# Design review: a minibinder for a ThiS family protein

Target, a ThiS family protein from unclassified Actinomycetota: MARKETPATEGGPRPTVTVGLPAALTSPDPARDIPCEAATVGEALRVAVNQAPRYAARIFYGRRLLVAVTLNGRLLPPDAALDTPLSDGDRVEVMLPVAGG

Starting binder, 91 residues: MDDEEEKFEKLNELSKVSDEKIKEAFKKFDIDEDEDKFIKVFIILNMISMIKMMERTKNEEEKRILKSWIRDLFEFIDLEELEEVIKILKQ

The two are predicted to dock like this:
């Protein structure tokens, strides 16, 4: 296992963010918050999926997102979502709204 | 004929059905044994949820974004699949 060693590269550490997986996605498991270090929304989602692989097929199909994504409560457009940059403390949520009928 | 327009029409029809009926209809499919059916059911449920969010939000930007997400997902779901679900729900 390679040790992380990054002498004098571009800069500071990657943002520390949280990926929220709602109960509607994780059912029958409870909702999960997954802490990640990631520079973009797409990277955060991939890190989260690697830590919780049982939900991978519910989030991605190949390289395509199957779910809408919010960043700090703001709904992201599909064509820009994965490339959206992150800052420390950001919260990325996968959204599956359920409405009572 | 515009296939997308018909897909939206069918999806809007599905969005008027209660969540309980939608869940019950999908329980009749053996989706745990068929990965392709699981993905299709999951995508249809997502699109239904997005339509319901479009109906509730007052934010026109959010409506437009949700419509864009639905359009992306139409690549995976054809008209026959949407019609099949509607028929099951209307029995």
């Amino acid at each position: 296992m390679a040790r992380k060693e990054t002498p004098a590269t571009e800069g500071g550490p990657r943002p520390t963010v949280t990926v929220g997986l709602p109960a509607a996605l994780t059912s029958p498991d409870p909702a999960r918050d997954i802490p990640c270090e990631a520079a973009t929304v797409g990277e955060a989602l991939r890190v989260a999926v690697n830590q919780a692989p049982r939900y991978a097929a519910r989030i991605f199909y190949g390289r395509r997102l199957l779910v809408a994504v919010t960043l700090n409560g703001r709904l992201l457009p599909p064509d820009a979502a994965l490339d959206t940059p992150l800052s420390d403390g950001d919260r990325v949520e996968v959204m599956l709204p359920v409405a009572g009928g | 004929m515009d296939d997308e327009e018909e897909k939206f029409e069918k999806l809007n029809e599905l969005s008027k059905v209660s969540d309980e009926k939608i869940k019950e209809a999908f329980k009749k499919f053996d989706i745990d044994e068929d990965e392709d059916k699981f993905i299709k059911v999951f995508i249809i449920l997502n699109m239904i949820s997005m339509i319901k969010m479009m109906e509730r939000t007052k934010n026109e930007e959010e409506k437009r974004i949700l419509k864009s997400w639905i359009r992306d997902l139409f690549e995976f779901i054809d008209l026959e699949e949407l019609e099949e679900v509607i028929k099951i729900l209307k029995q």

The site consists mostly of target loops. On the binder's third helix, F38 and F42 meet target R58, and F42 also reaches target L25, V67 and L96. On the fourth, W69 lies among target L65, V67, A68, P77, P78 and A81, while E75 forms a salt bridge with target R64.

All structures and binding outcomes here are computed; none has been measured. Each mutant is compared with the parent, the best design so far, and its changes are kept only if it becomes the new parent.

## F42L

Under F42L, the predicted interface becomes stronger. Leucine keeps target L25 and R58 and trades V67 and L96 for M95. Nearby, binder E35 gains a salt bridge with target R58, and binder I39 meets target A57. Removing the rigid ring may let the helix settle better. This mutant becomes the parent.

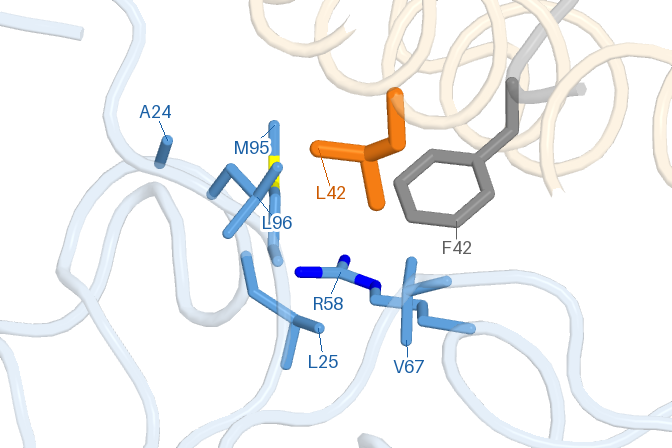
F42L, old side chain in gray and new in orange, with target residues including L25, R58 and M95 in blue. Throughout, dashed lines are the polar contacts of just the one model drawn; the text counts only contacts that most of the models share.

## D30L + E75K

If we introduce D30L + E75K, we see steady binding in the model. Binder position 30 gains contact with target S27 and P28, while lysine replaces the salt bridge to target R64 with a like charge. The two effects may cancel.

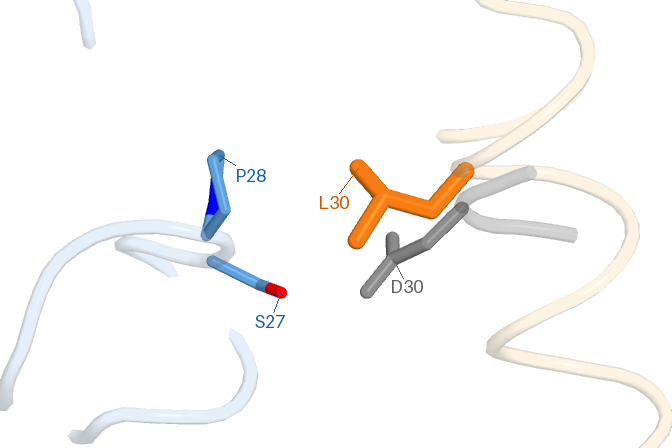
D30L beside target S27 and P28.

## F38M + S49I

F38M + S49I leaves the binder's predicted hold looser than the parent's. Methionine loses the ring's contacts with target S27 and R58, and binder E35 loses its salt bridge. Isoleucine touches target L96 but lacks the hydroxyl that hydrogen-bonds to the backbone of target P97 and V98. Either change could be responsible.

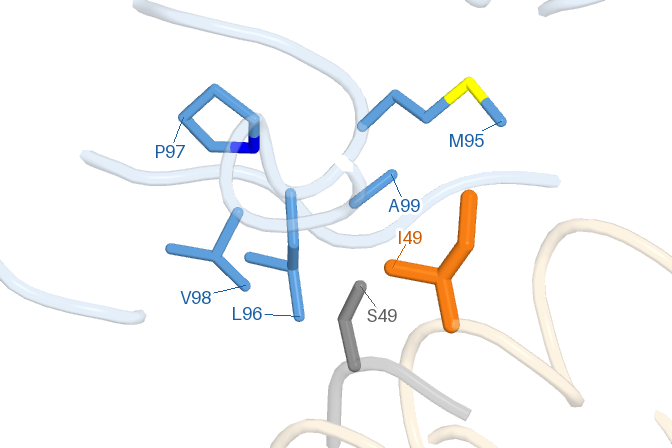
S49I with the target stretch from M95 to A99.

## I65V + D72Q

With I65V + D72Q, the computed interface is neither stronger nor weaker. Valine still reaches target L75 and P77, suggesting that isoleucine's extra carbon is dispensable. Where aspartate rests against target P78, glutamine only grazes R64, L65 and P78.

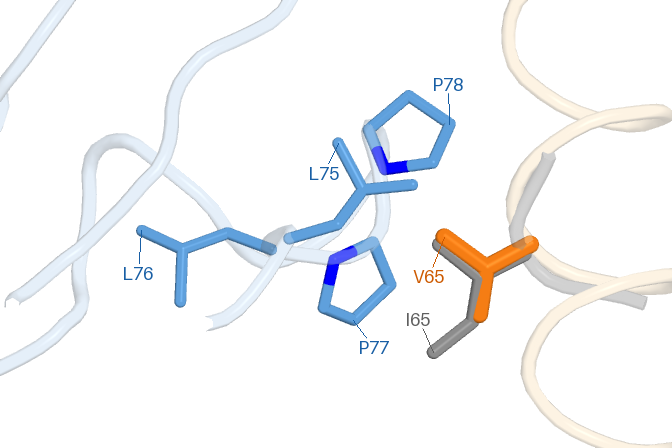
I65V near target L75, L76, P77 and P78.

## I22G + L45V

Introducing I22G + L45V gives much the same predicted binding. Binder position 22 has no lasting target contact either way. At 45, leucine's packing against target M95 and V98 shrinks to a light touch on M95, so that packing appears to contribute little.

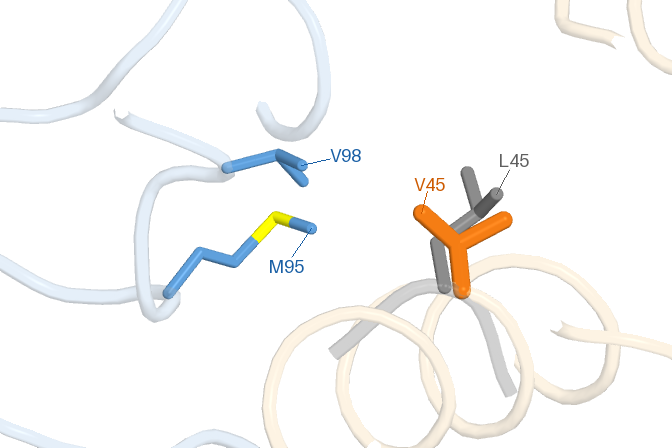
L45V with target M95 and V98.

## D19Q

D19Q leaves the modelled hold about as it was. Aspartate lies against target A99 and hydrogen-bonds to the backbone of G100, whereas glutamine just brushes A99. The target's glycine-rich tail may be too mobile to anchor the binder.

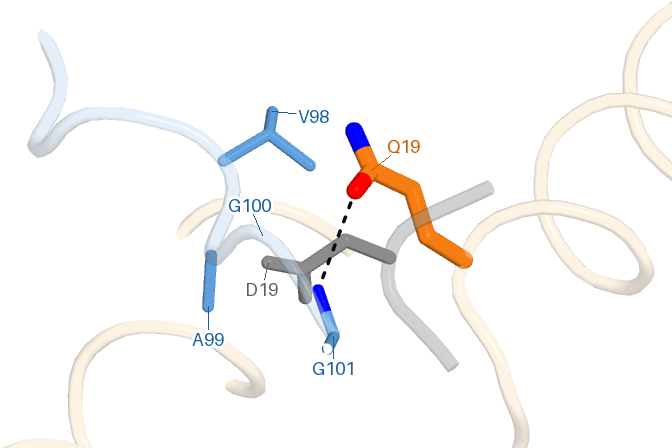
D19Q beside target V98 through G101.

## F26Y + F76M

Under F26Y + F76M, the predicted interface weakens. Tyrosine, with its added hydroxyl, leaves target A24 and skims L96. Methionine keeps target Y61, R64 and L66 as neighbors but offers them no flat aromatic face. Binder E35 and I39 also lose target R58. Neither change is isolated as the cause.

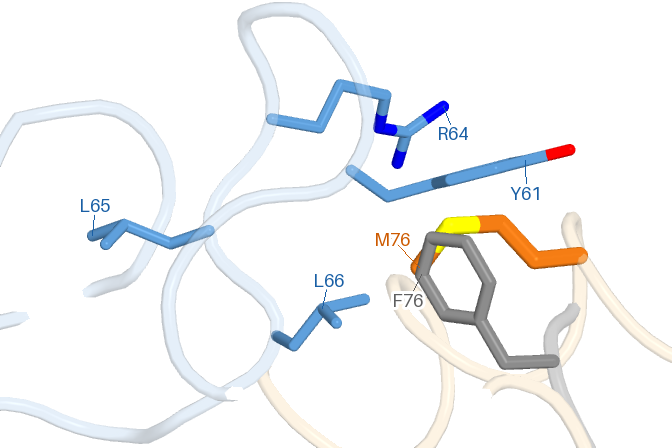
F76M among target Y61, R64, L65 and L66.

## L42S

If we introduce L42S, we see looser predicted binding. Small, polar serine keeps none of leucine's packing against target L25, R58 and M95. Binder E35, F38 and I39 lose target R58 too, suggesting that nonpolar bulk at 42 seats this whole stretch of helix.

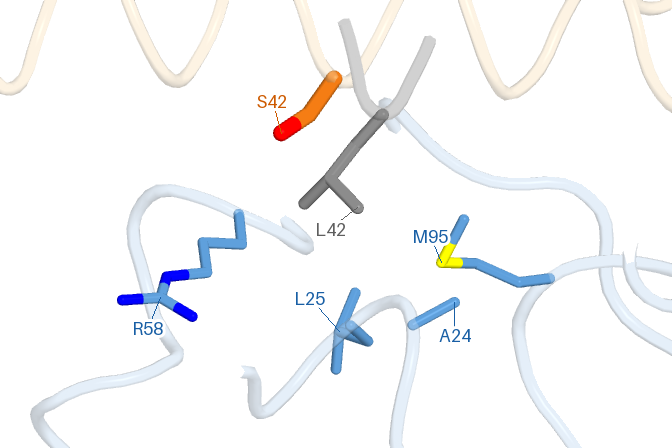
L42S with target A24, L25, R58 and M95.

## K40M + L42M

K40M + L42M makes the computed hold tighter. Binder M42 keeps target L25, R58 and M95 and adds V67, plausibly because its unbranched chain extends farther than leucine. Binder position 40 stays clear of the target, which points toward L42M without proving it. Both changes pass into the new parent.

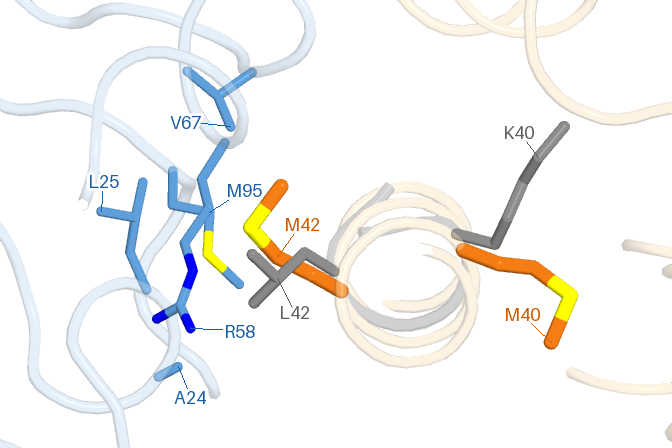
L42M and K40M, with target L25, R58, V67 and M95.

## M42V

With M42V, the modelled interface becomes weaker. Valine retains target L25 and M95 but loses R58 and V67. Being hydrophobic does not seem to be enough here: the side chain probably needs length as well.

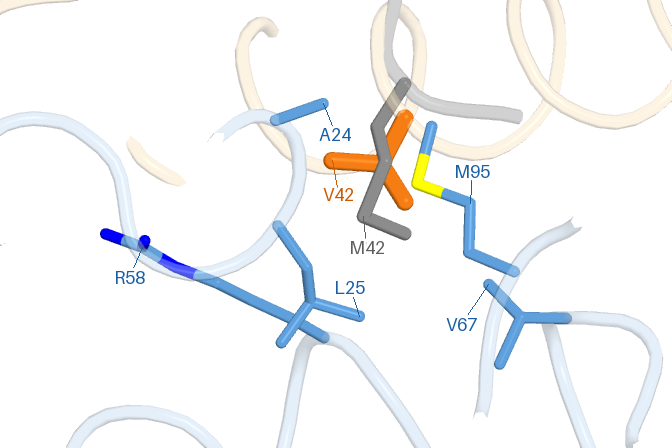
M42V with target L25, R58, V67 and M95.

## D36E

Introducing D36E keeps predicted binding steady. The charge is conserved, and neither side chain engages the target. Binder N46 gains a hydrogen bond to the backbone of target A68, without evident benefit.

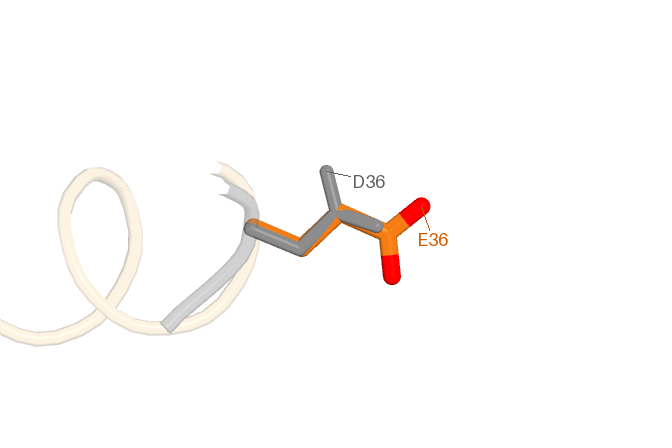
D36E, with no target residue near enough to draw.

## D30L + S49K

D30L + S49K leaves the expected hold about level with the parent's. Leucine picks up target S27, and lysine lies against target V98, where serine only grazes P97 and V98. These added contacts may be too peripheral to matter.

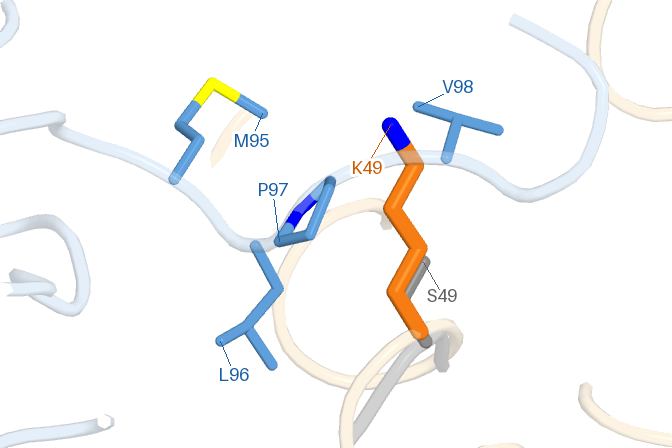
S49K beside target M95 through V98.

## L73M

Under L73M, the predicted interface is about as strong as before. The side chain moves from target L66 to V67 and A68, and binder D72 loses target P78. One nonpolar contact seems to substitute for another.

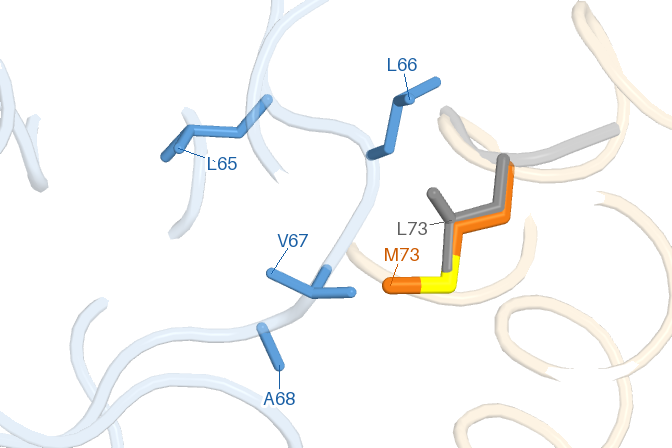
L73M with target L65, L66, V67 and A68.

## N46W + W69V

If we introduce N46W + W69V, we see far looser predicted binding. The binder can no longer be placed reliably, so its new contacts are unknown. In the parent, binder W69 spans target L65, V67, A68, L75, P77, P78 and A81 and hydrogen-bonds to the backbone of L76. Valine has neither that breadth nor a side-chain donor. A bulky tryptophan at 46, where asparagine meets target M95, could also disrupt the fit.

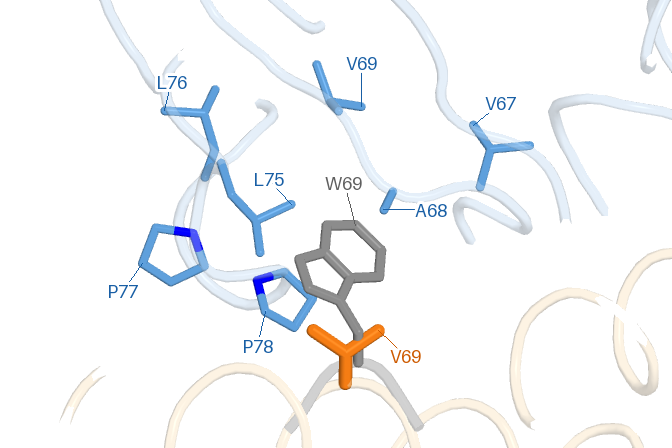
W69V with target V67, A68 and L75 through P78.

## D72Y

D72Y leaves the computed hold essentially unchanged. Tyrosine keeps target P78, leans on L65 and hydrogen-bonds to that residue's backbone. The contacts do not explain why this brings no gain.

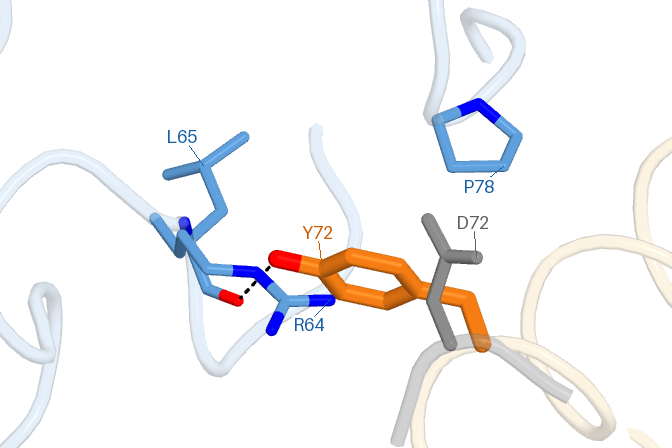
D72Y near target R64, L65 and P78.

## M42F + S68N

With M42F + S68N, the predicted interface becomes much weaker. Phenylalanine keeps target R58 but exchanges L25, V67 and M95 for L96, while binder E35 and I39 lose target R58. Asparagine touches target P78 as serine does. The ring is the likelier cause, in line with F42L, although S68N may contribute.

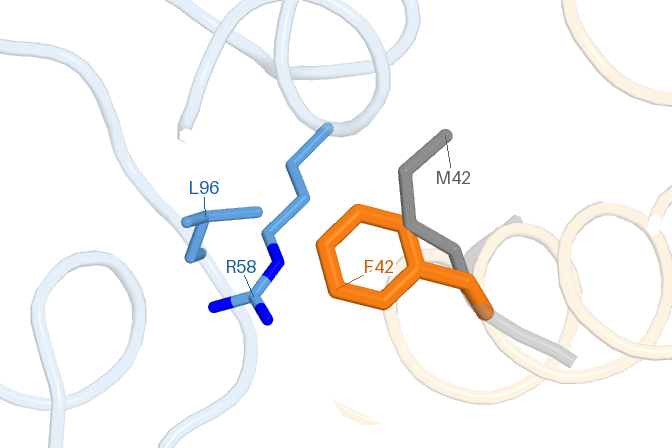
M42F with target R58 and L96, the old binder laid onto the new pose.

## D72E

Introducing D72E yields steady binding in the model. The longer acid keeps target P78 and adds a salt bridge and a backbone hydrogen bond to target R64. That arginine already pairs with binder E75, so another partner may offer little.

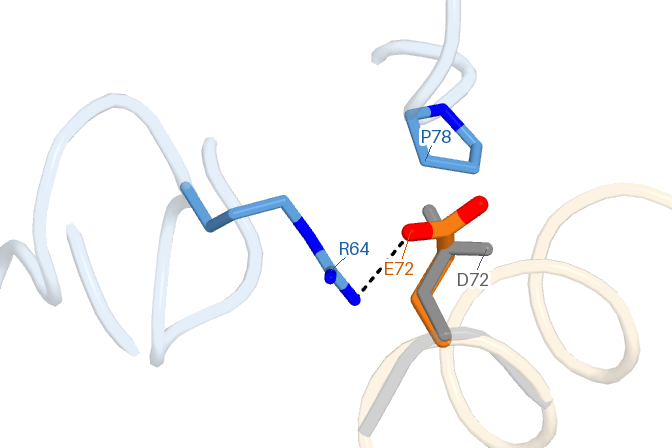
D72E with target R64 and P78.

## F38L + L66F

F38L + L66F leaves the predicted hold far looser. Binder position 38 loses target S27 and R58, and binder E35 and I39 also part from R58. Binder F66 keeps target L75 and adds M95. The losses resemble those of F38M + S49I and implicate the missing ring, though added bulk at 66 may also shift the binder.

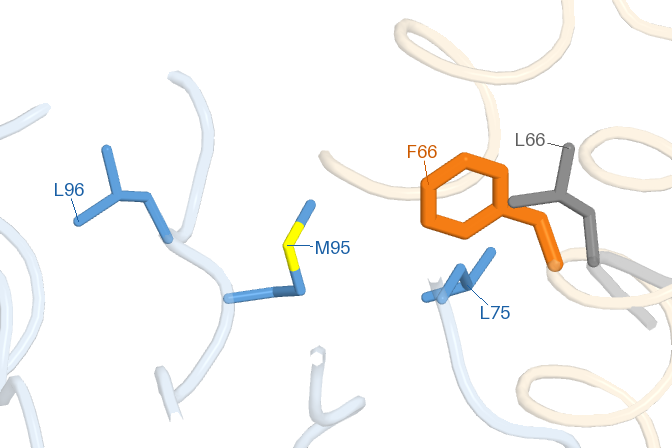
L66F with target L75, M95 and L96.

## What this target wants from a binder

The best design is the starting binder with K40M + F42M, reached by way of L42. It is predicted to bind far better than the start, through a confidently modelled interface.

Final sequence: MDDEEEKFEKLNELSKVSDEKIKEAFKKFDIDEDEDKFIMVMIILNMISMIKMMERTKNEEEKRILKSWIRDLFEFIDLEELEEVIKILKQ

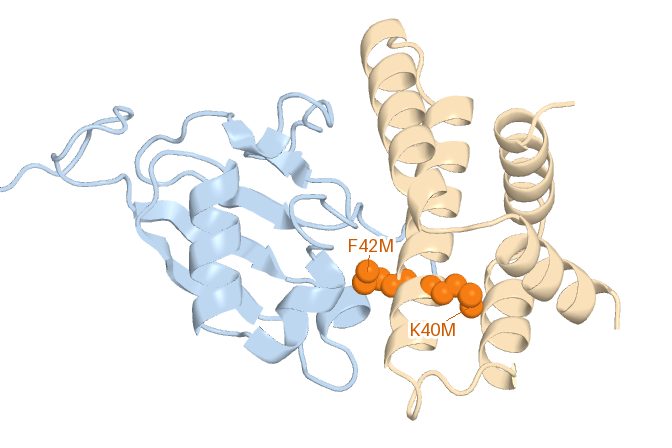
The final complex, target in pale blue and binder in pale orange, with K40M and F42M as orange spheres.

The predictions favor an interface carried by the binder's third and fourth helices. Position 42 prefers a long, flexible, nonpolar side chain reaching target L25, R58, V67 and M95. Methionine, introduced alongside K40M, fares best, and leucine outdoes phenylalanine. Around target R58, the favored arrangement is an acid at binder 35, an aromatic ring at 38 and a hydrophobic side chain at 39. Most of the mutants predicted to be weaker lose contacts there.

On the fourth helix, the predictions favor keeping the broad, hydrogen-bonding W69, along with F76 against target Y61, R64 and L66. The evidence for these rings, as for F38, comes only from paired changes.

The predictions argue against short or aromatic side chains at 42 and against stripping the other rings. Binder positions 65, 72 and 73 tolerate the changes tried, and extra contacts from 30 or 72 bring no clear gain in expected binding.